The target is 2'-5' RNA ligase.

Target sequence: MLLHAAFFPPREAVEQLVDLVRSVPGRPEEFAPVSVDDMHVHVTSFGNLARADAARLVAQLTEAAKEWAPPPRLQMAGCLALTAPGDLSVATPLVGDVDRLVSIARSIPDVVQALGLHVDRRRFRPQLPVGHVTPDTSLPYLERLVAALEGYIGPRWVLPDLVLLKPSWAYDGADSSADIHELIPIPAEPQPEIQPETQPETQTRTEAP

Starting minibinder: REYEFILIDKDGDEFIAKISDGILKIYNEDGDLMLVISEDSEDSDSSIKQEVEEFLEEVEERRRR

Structure prediction before any mutation:
């Protein structure tokens, strides 16, 4: 199965950024925005893995995630243009606990290498693509877009997990969006075991002295 | 009034882009001006996308030498 790793900002932050980009005056053909459902920060590619290797990878990433605590606090802010394979992209950088985010991202190829799997050597970039420039993009439009993004300061958020994705296959391309294969939670504190998600919050005083 | 952002090529090299009053300027990390695009110097055969991509390809070719 083809697998990739990514970080997903919360929907509220992504929707705010989409609304900002949409507010920039211009013709629709002047910019090709990323859809709100596809907006994520790419981490690395694992290539085509056998099911057993994917299971080993999930297990080892889950173990490695214990060292990623506490979860990084992040924010999208500013503007960055990027040349990606295929198209010239526009992205918003991540700020905040970026050094820790980069450290998490760099640790993932080490896990892959320790398993004897193929390692993607492309550099991790802490940035969120918002869309790409088209052949119809004008200088006045680009100036307005950059101005809007340069002044942008998004909400603060906490990274909850690493997401493993597999691409969807479809004949007509309608299901080309990535499917979530696994979520690797980043623990709030180092713990050897994961608590059930159904902890009663209202009875915290049952164990108070 | 002048907006600044970072342009990154596919090999990870960074450039400083500045845009103001219908002019886009691209500098390398040493501050050398590498490209100027102005909307009144454009004809209909050349887009901003194409000019930036041609610049990035030229940089890549020089690095391969």
């Amino acid at each position: 199965m083809l697998l990739h790793a990514a970080f997903f900002p919360p929907r509220e932050a992504v929707e705010q950024l989409v609304d900002l980009v949409r507010s920039v005056p211009g013709r629709p053909e002047e910019f090709a925005p990323v859809s709100v459902d596809d907006m994520h920060v790419h981490v690395t590619s694992f290539g085509n893995l056998a099911r057993a290797d994917a299971a080993r990878l999930v297990a080892q990433l889950t173990e490695a995630a214990k060292e990623w605590a506490p979860p990084p606090r992040l924010q999208m802010a500013g503007c960055l243009a990027l040349t990606a394979p295929g198209d010239l992209s526009v992205a918003t950088p991540l700020v905040g606990d970026v050094d820790r985010l980069v450290s998490i991202a760099r640790s993932i190829p080490d896990v892959v290498q320790a398993l004897g799997l193929h390692v993607d050597r492309r550099r991790f970039r802490p940035q969120l693509p918002v869309g790409h420039v088209t052949p119809d993009t004008s200088l006045p439009y680009l100036e307005r877009l950059v101005a809007a993004l340069e002044g942008y300061i998004g909400p603060r958020w906490v990274l909850p997990d690493l997401v493993l994705l597999k691409p969807s296959w479809a004949y007509d391309g309608a299901d080309s969006s990535a499917d979530i294969h696994e979520l690797i939670p980043i623990p709030a504190e180092p713990q050897p075991e994961i608590q059930p998600e159904t902890q009663p919050e209202t009875q915290t005083r049952t164990e108070a002295p | 009034r002048e907006y600044e952002f970072i342009l990154i090529d596919k090999d990870g090299d960074e450039f400083i882009a500045k845009i103001s009053d219908g002019i886009l300027k691209i500098y390398n990390e040493d501050g050398d001006l590498m490209l100027v695009i102005s909307e009144d110097s454009e004809d209909s055969d050349s887009s901003i996308k194409q000019e930036v991509e041609e610049f990035l390809e030229e940089v890549e070719e020089r690095r391969r030498r």

Every structure and change in binding described here is predicted, not measured.

The first design, I6V/I19K/I48A, comes out far behind the starting template in the prediction. In the template, binder Ile6 pairs its backbone with target Ala81 and rests on Leu80, binder Ile19 lies against target Leu142, Glu143 and Val146, and binder Ile48 meets target Ser138 and Leu139. The mutant cannot be placed reliably. Trimming two hydrophobic side chains and putting a charge beside a largely nonpolar patch could each contribute.

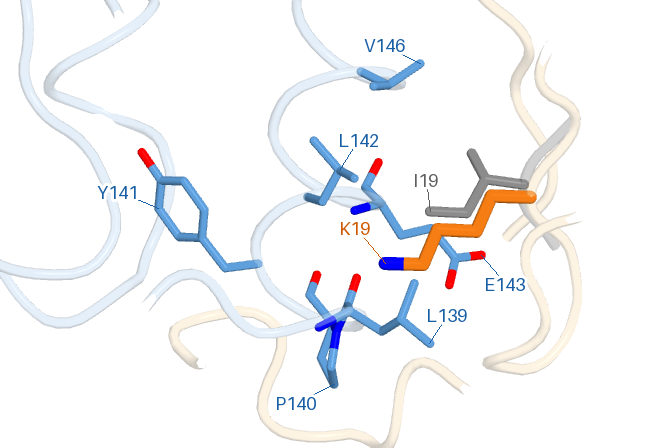
I19K overlaid on the template pose, with the old side chain gray, the new one orange and target residues, including Leu142, Glu143 and Val146, blue. Dashes in these pictures mark polar contacts in a single prediction; the text follows the consensus of the predictions, so the two can differ.

Y3I/I19F/G22H underperforms heavily in silico. It removes the binder's Tyr3 ring from target Ala147 and Glu150, enlarges Ile19 on the second strand, and replaces the loop glycine whose backbone hydrogen-bonds to target Glu143. No dependable complex emerges. Crowding against this target helix is plausible, though the mutations cannot be separated.

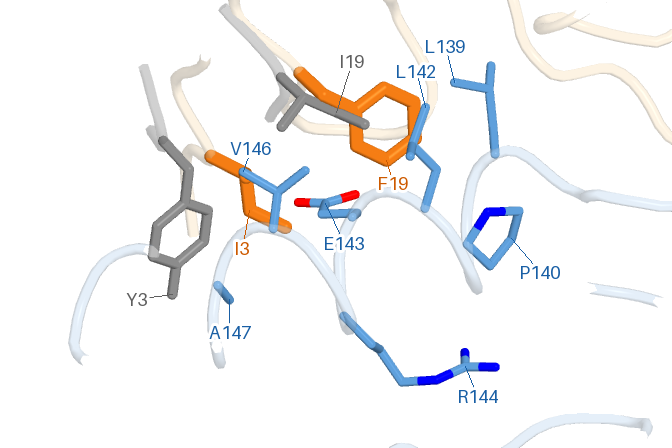
Y3I and I19F overlaid on the template pose, near target Leu142, Glu143, Val146 and Ala147.

S47Y alone falls far behind in the prediction. Binder Ser47 sits in the loop just before the binder's helix, against target Pro135, and with tyrosine there the binding mode becomes uncertain. The loop may have room only for a small residue.

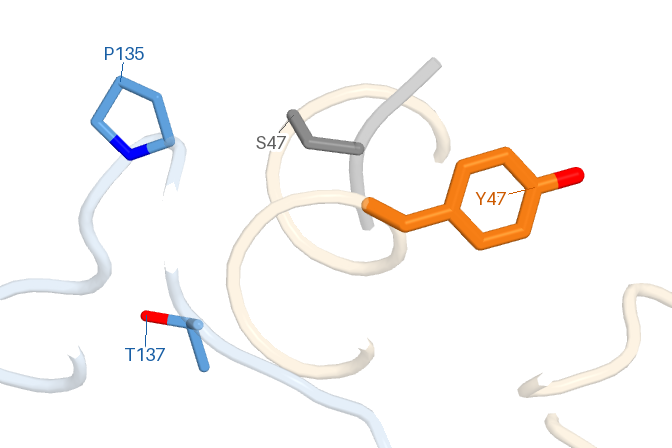
S47Y overlaid on the template pose, beside target Pro135 and Thr137.

With L24V/I37F/E53Q, the design underperforms by a wide margin in silico. Originally, binder Leu24 rests on target Leu139, which binder Ile37 grazes, while binder Glu53 skims target Gly86 and Leu88. The mutant docks differently: its Val24 and Gln53 have no consistent partner, and its Phe37 lies against target Arg123. That contact apparently does not make up for the original arrangement.

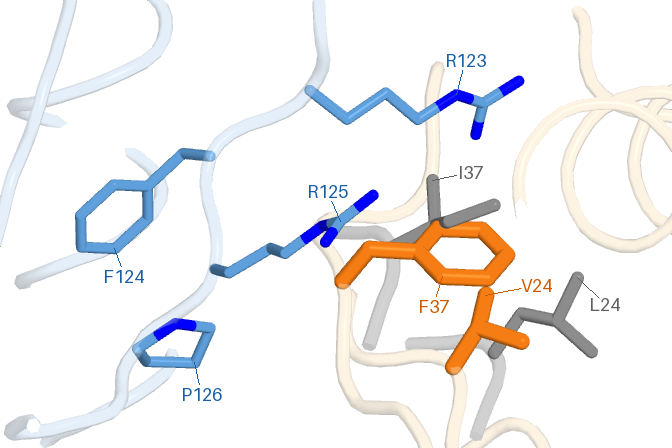
I37F and L24V, with the old binder overlaid on the mutant's pose, near target Arg123, Phe124, Arg125 and Pro126.

The prediction puts S38L far behind the template. Binder Ser38, on the fourth strand, only brushes target Leu139, yet the leucine version has no trustworthy docked position. So faint a contact does not explain the loss.

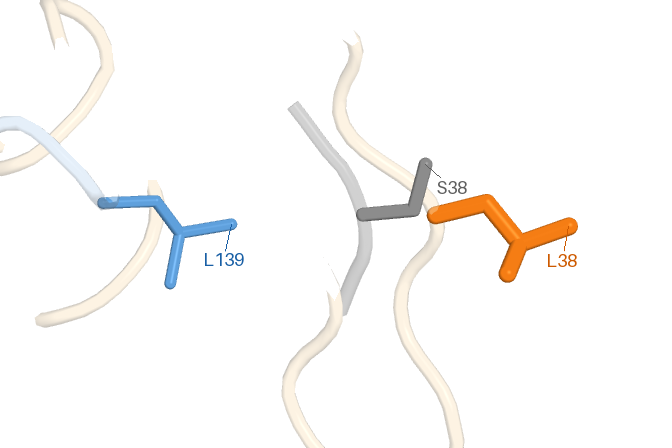
S38L overlaid on the template pose, near target Leu139.

I8N underperforms in silico. On the binder's first strand, Ile8 contacts target Leu80, Leu82 and Arg125 and pairs its backbone with Thr83. The asparagine pairs with target Leu82 instead, touches Thr83 and hydrogen-bonds to Arg125, but no longer packs against the leucines. The polar bond seems a poor exchange for that hydrophobic cover.

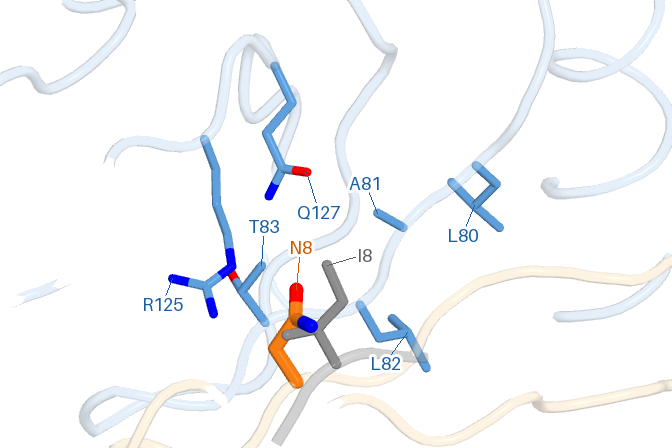
I8N among target Leu80, Leu82, Thr83 and Arg125.

G12D/I48L/L56Y comes out ahead in the prediction and becomes the template. Binder Gly12 offers target Arg125 only a backbone hydrogen bond, whereas aspartate forms salt bridges with target Arg123 and Arg125. On the binder's helix, position 48 keeps target Leu139 and trades Ser138 for the nonpolar Leu142. Binder position 56 moves from target Thr83 to Ala84 and Leu88, and its tyrosine hydrogen-bonds to the backbone of target Leu82. Charge pairing and better hydrophobic fit may both help, but the gain belongs to the set.

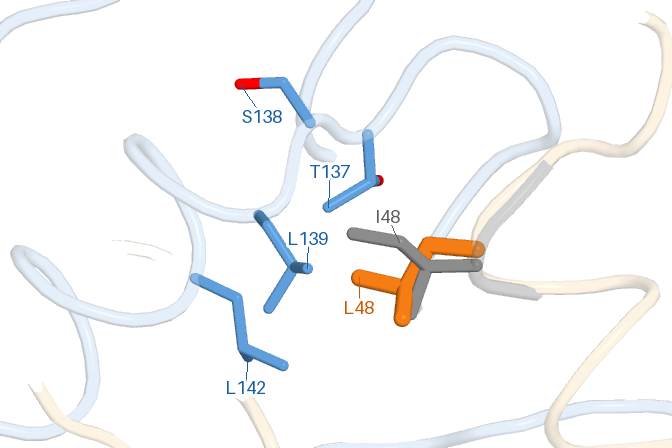
I48L beside target Ser138, Leu139 and Leu142.

Against this template, I6M/D12Q/V52W underperforms badly in silico. Binder Met6 keeps the backbone bond to target Ala81 but loses isoleucine's contact with Leu80. The binder's neutral Gln12 still touches target Arg123, without the salt bridges. Binder Trp52 retains valine's contact with target Leu88 and adds a hydrogen bond to Thr83, while binder Lys49 and Glu53 lose their hold on that leucine. The large ring may displace its neighbours, compounding the other losses.

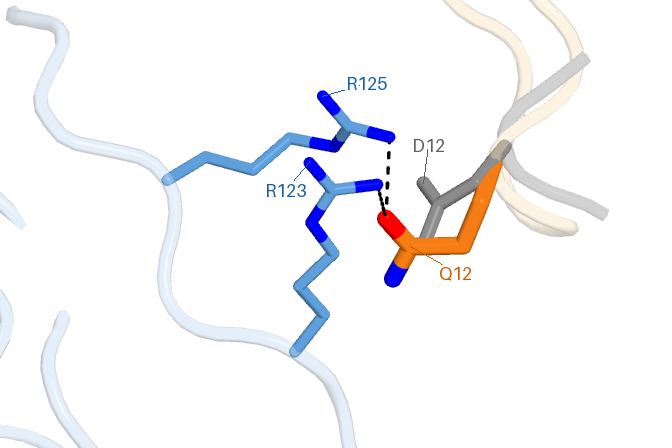
D12Q facing target Arg123 and Arg125.

L24V, now on its own, lands far behind in the prediction. Binder Leu24 reaches from the third strand to target Leu139, and with valine no convincing complex forms. The shorter side chain probably cannot span the gap, which also fits the lack of a stable Val24 contact in L24V/I37F/E53Q.

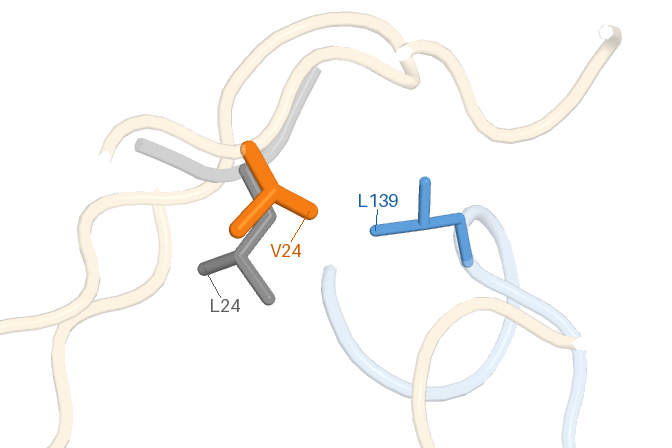
L24V overlaid on the template pose, next to target Leu139.

E4H/G22K/L24Y greatly underperforms the template in silico. Binder Glu4 and Gly22 make backbone hydrogen bonds to target Glu150 and Glu143 respectively, and binder Leu24 covers target Leu139. The mutant's placement is unresolved. Its loop may need glycine's flexibility, or tyrosine may be too bulky at position 24.

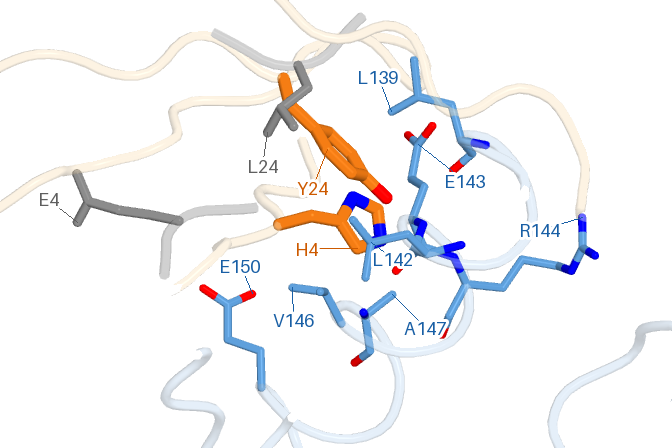
E4H and L24Y overlaid on the template pose, along target Leu139, Glu143 and Glu150.

Next, I8T/E39F/L48H comes out far behind in the prediction. In the template, binder Ile8 contacts target Leu80, binder Glu39 leans on target Pro140, and binder Leu48 meets target Leu139 and Leu142. No reliable arrangement is found for the mutant. Making two leucine-facing side chains more polar is a likely cost, though the new loop phenylalanine could also interfere.

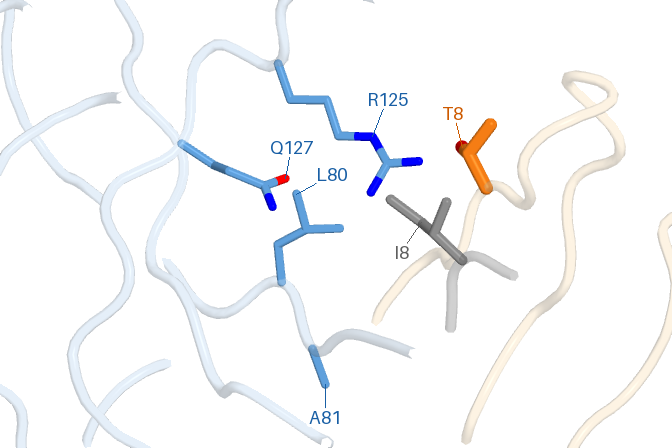
I8T overlaid on the template pose, near target Leu80, Ala81, Arg125 and Gln127.

In silico, F5L/I19E/E39R underperforms severely. It takes the binder's Phe5 ring away from target Ala81 and Val146, reverses the charge next to target Pro140, and puts an acid where binder Ile19 meets target Leu142 and Glu143. Repulsion from that target glutamate is a reasonable suspicion, but the modelled complex is too uncertain to show it.

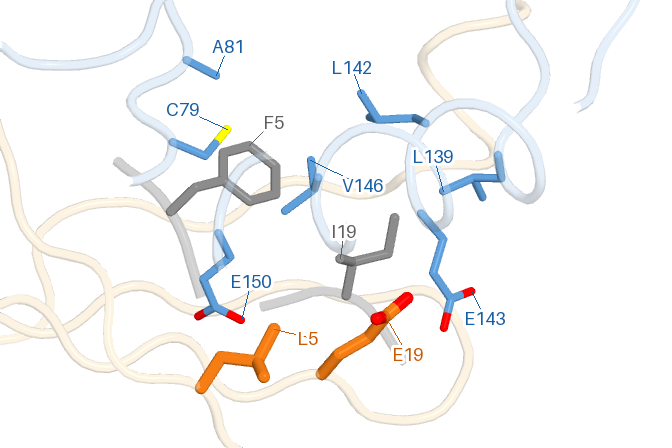
I19E and F5L overlaid on the template pose, near target Ala81, Leu142, Glu143 and Val146.

I19A/G22N/S47H finishes far behind in the prediction. Alanine removes most of the binder side chain facing target Leu142, while the small loop residues beside target Glu143 and Pro135 both grow. The design finds no clear seat on the target. This fits a preference for Ile19, Gly22 and Ser47 in the binder, without showing which matters most.

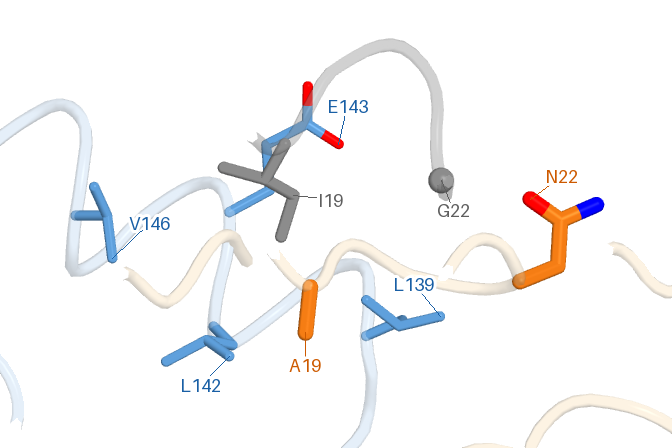
I19A and G22N overlaid on the template pose, by target Leu139, Leu142, Glu143 and Val146.

The combination Y3L/E39V/Y56F underperforms sharply in silico. The binder gives up the ring lying on target Ala147 and Glu150, the glutamate against target Pro140, and the hydroxyl that bonds to the backbone of target Leu82. Without a credible model of the complex, the loss cannot be assigned to any one of them.

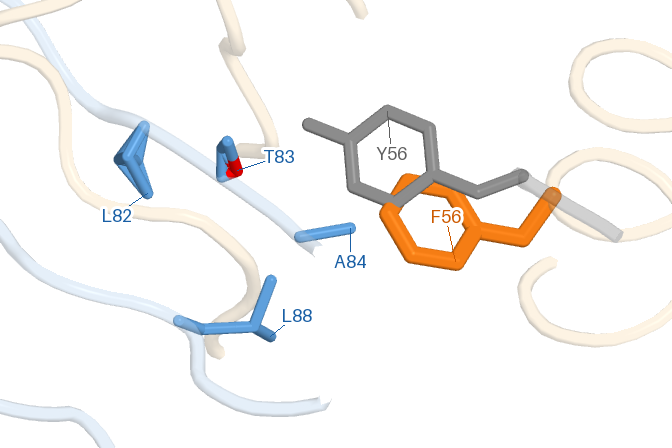
Y56F overlaid on the template pose, near target Leu82, Thr83, Ala84 and Leu88.

K49R comes out about level in the prediction and is not carried forward. From the binder's helix, Lys49 lies along target Leu88, Val133, Thr134 and Pro135. Arginine keeps these contacts and adds hydrogen bonds to the backbone of target Gly86 and Val133. Either long, positive side chain seems to serve, perhaps because the added bonds merely replace bonds to water.

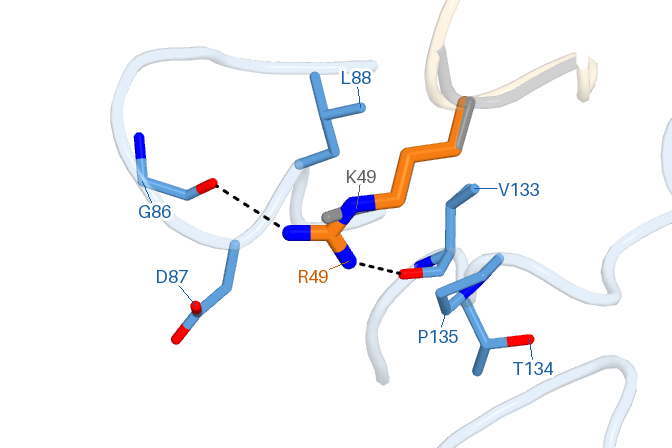
K49R among target Gly86, Leu88, Val133, Thr134 and Pro135.

Y3K/F5L/S20K falls behind the template in the prediction. Binder Lys3 replaces tyrosine's packing on target Glu150 with a salt bridge and touches Val146 and Ala147. Binder Leu5 keeps target Val146 but loses Ala81, and binder position 20 remains at the fringe of target Glu143. The new charge pair seems not to compensate for losing the aromatic rings.

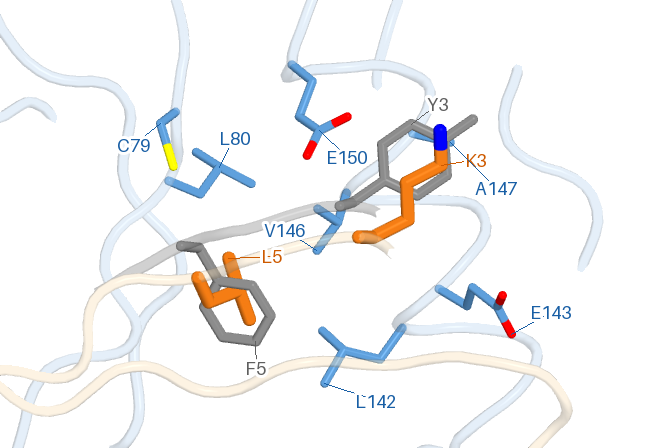
F5L and Y3K near target Val146, Ala147 and Glu150.

By itself, Y56F performs about on a par with the template in silico, and tyrosine stays. The binder's phenylalanine loses the bond to target Leu82 and the contact with Ala84, and only grazes Leu88, while binder Ile6 gains a backbone bond to target Leu80. The hydroxyl thus looks dispensable, suggesting that the Y3L/E39V/Y56F result stems from its other mutations or from their combination.

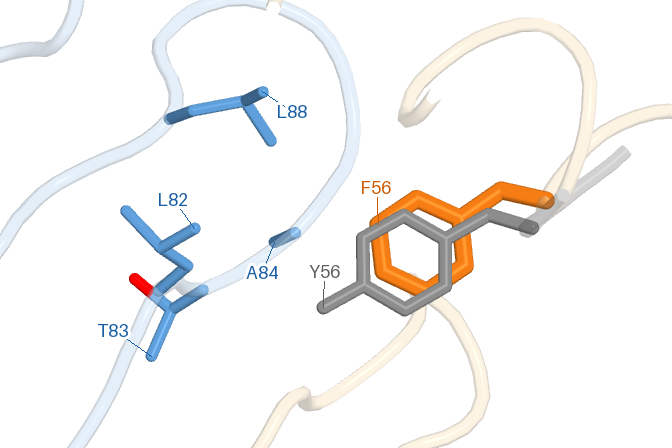
Y56F beside target Leu82, Thr83, Ala84 and Leu88.

E53L outperforms the template in silico and is kept. Both glutamate and leucine at this position on the binder's helix contact target Leu88, but leucine offers it a fully nonpolar partner. Binder Lys49 also regains a salt bridge to target Asp87 that the starting design has. Removing a negative charge near that aspartate may help alongside the hydrophobic match.

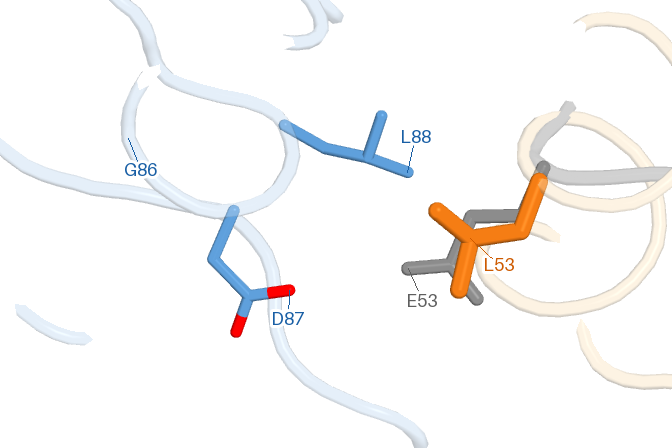
E53L next to target Gly86, Asp87 and Leu88.

The best design overall carries G12D/I48L/E53L/L56Y and comes out far ahead of the start in the prediction, with a confidently modelled interface.

Final sequence: REYEFILIDKDDDEFIAKISDGILKIYNEDGDLMLVISEDSEDSDSSLKQEVLEFYEEVEERRRR

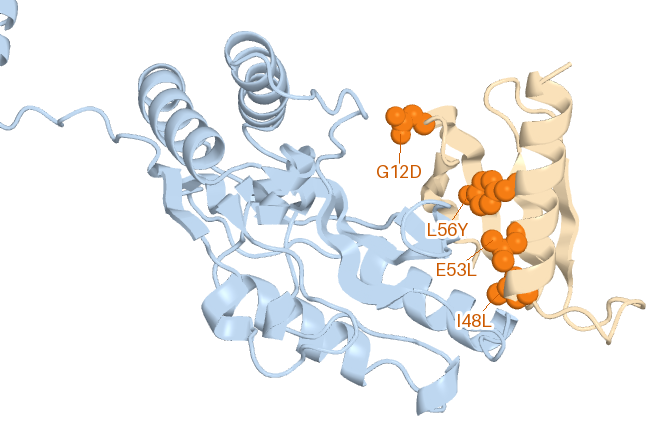
The whole final complex, with the target pale blue, the binder pale orange and the G12D/I48L/E53L/L56Y side chains as orange spheres.

Against this target, the predictions favor a binder strand that pairs with the target backbone, through binder Ile6 and Ile8, while those side chains cover target Leu80. Along the target helix from Leu139 to Glu150, they favor aromatic rings at binder positions 3 and 5, isoleucine at 19, and leucines at 24 and 48. Around target Leu88, they favor hydrophobic binder residues: valine at 52, leucine at 53, and tyrosine or phenylalanine at 56. The preferred charges are an acid at binder position 12, facing target Arg123 and Arg125, and lysine or arginine at binder position 49, near target Asp87.

Single mutations in the binder argue against a polar residue at 8, a shorter one at 24, and bulky replacements for Ser38 or Ser47. The case against changing binder Ile19 or Gly22, removing the rings at 3 and 5, or enlarging Val52 is less certain, since it rests on combined mutations. An extra hydrogen bond or salt bridge is not enough to improve predicted binding, particularly when it comes at the cost of hydrophobic fit.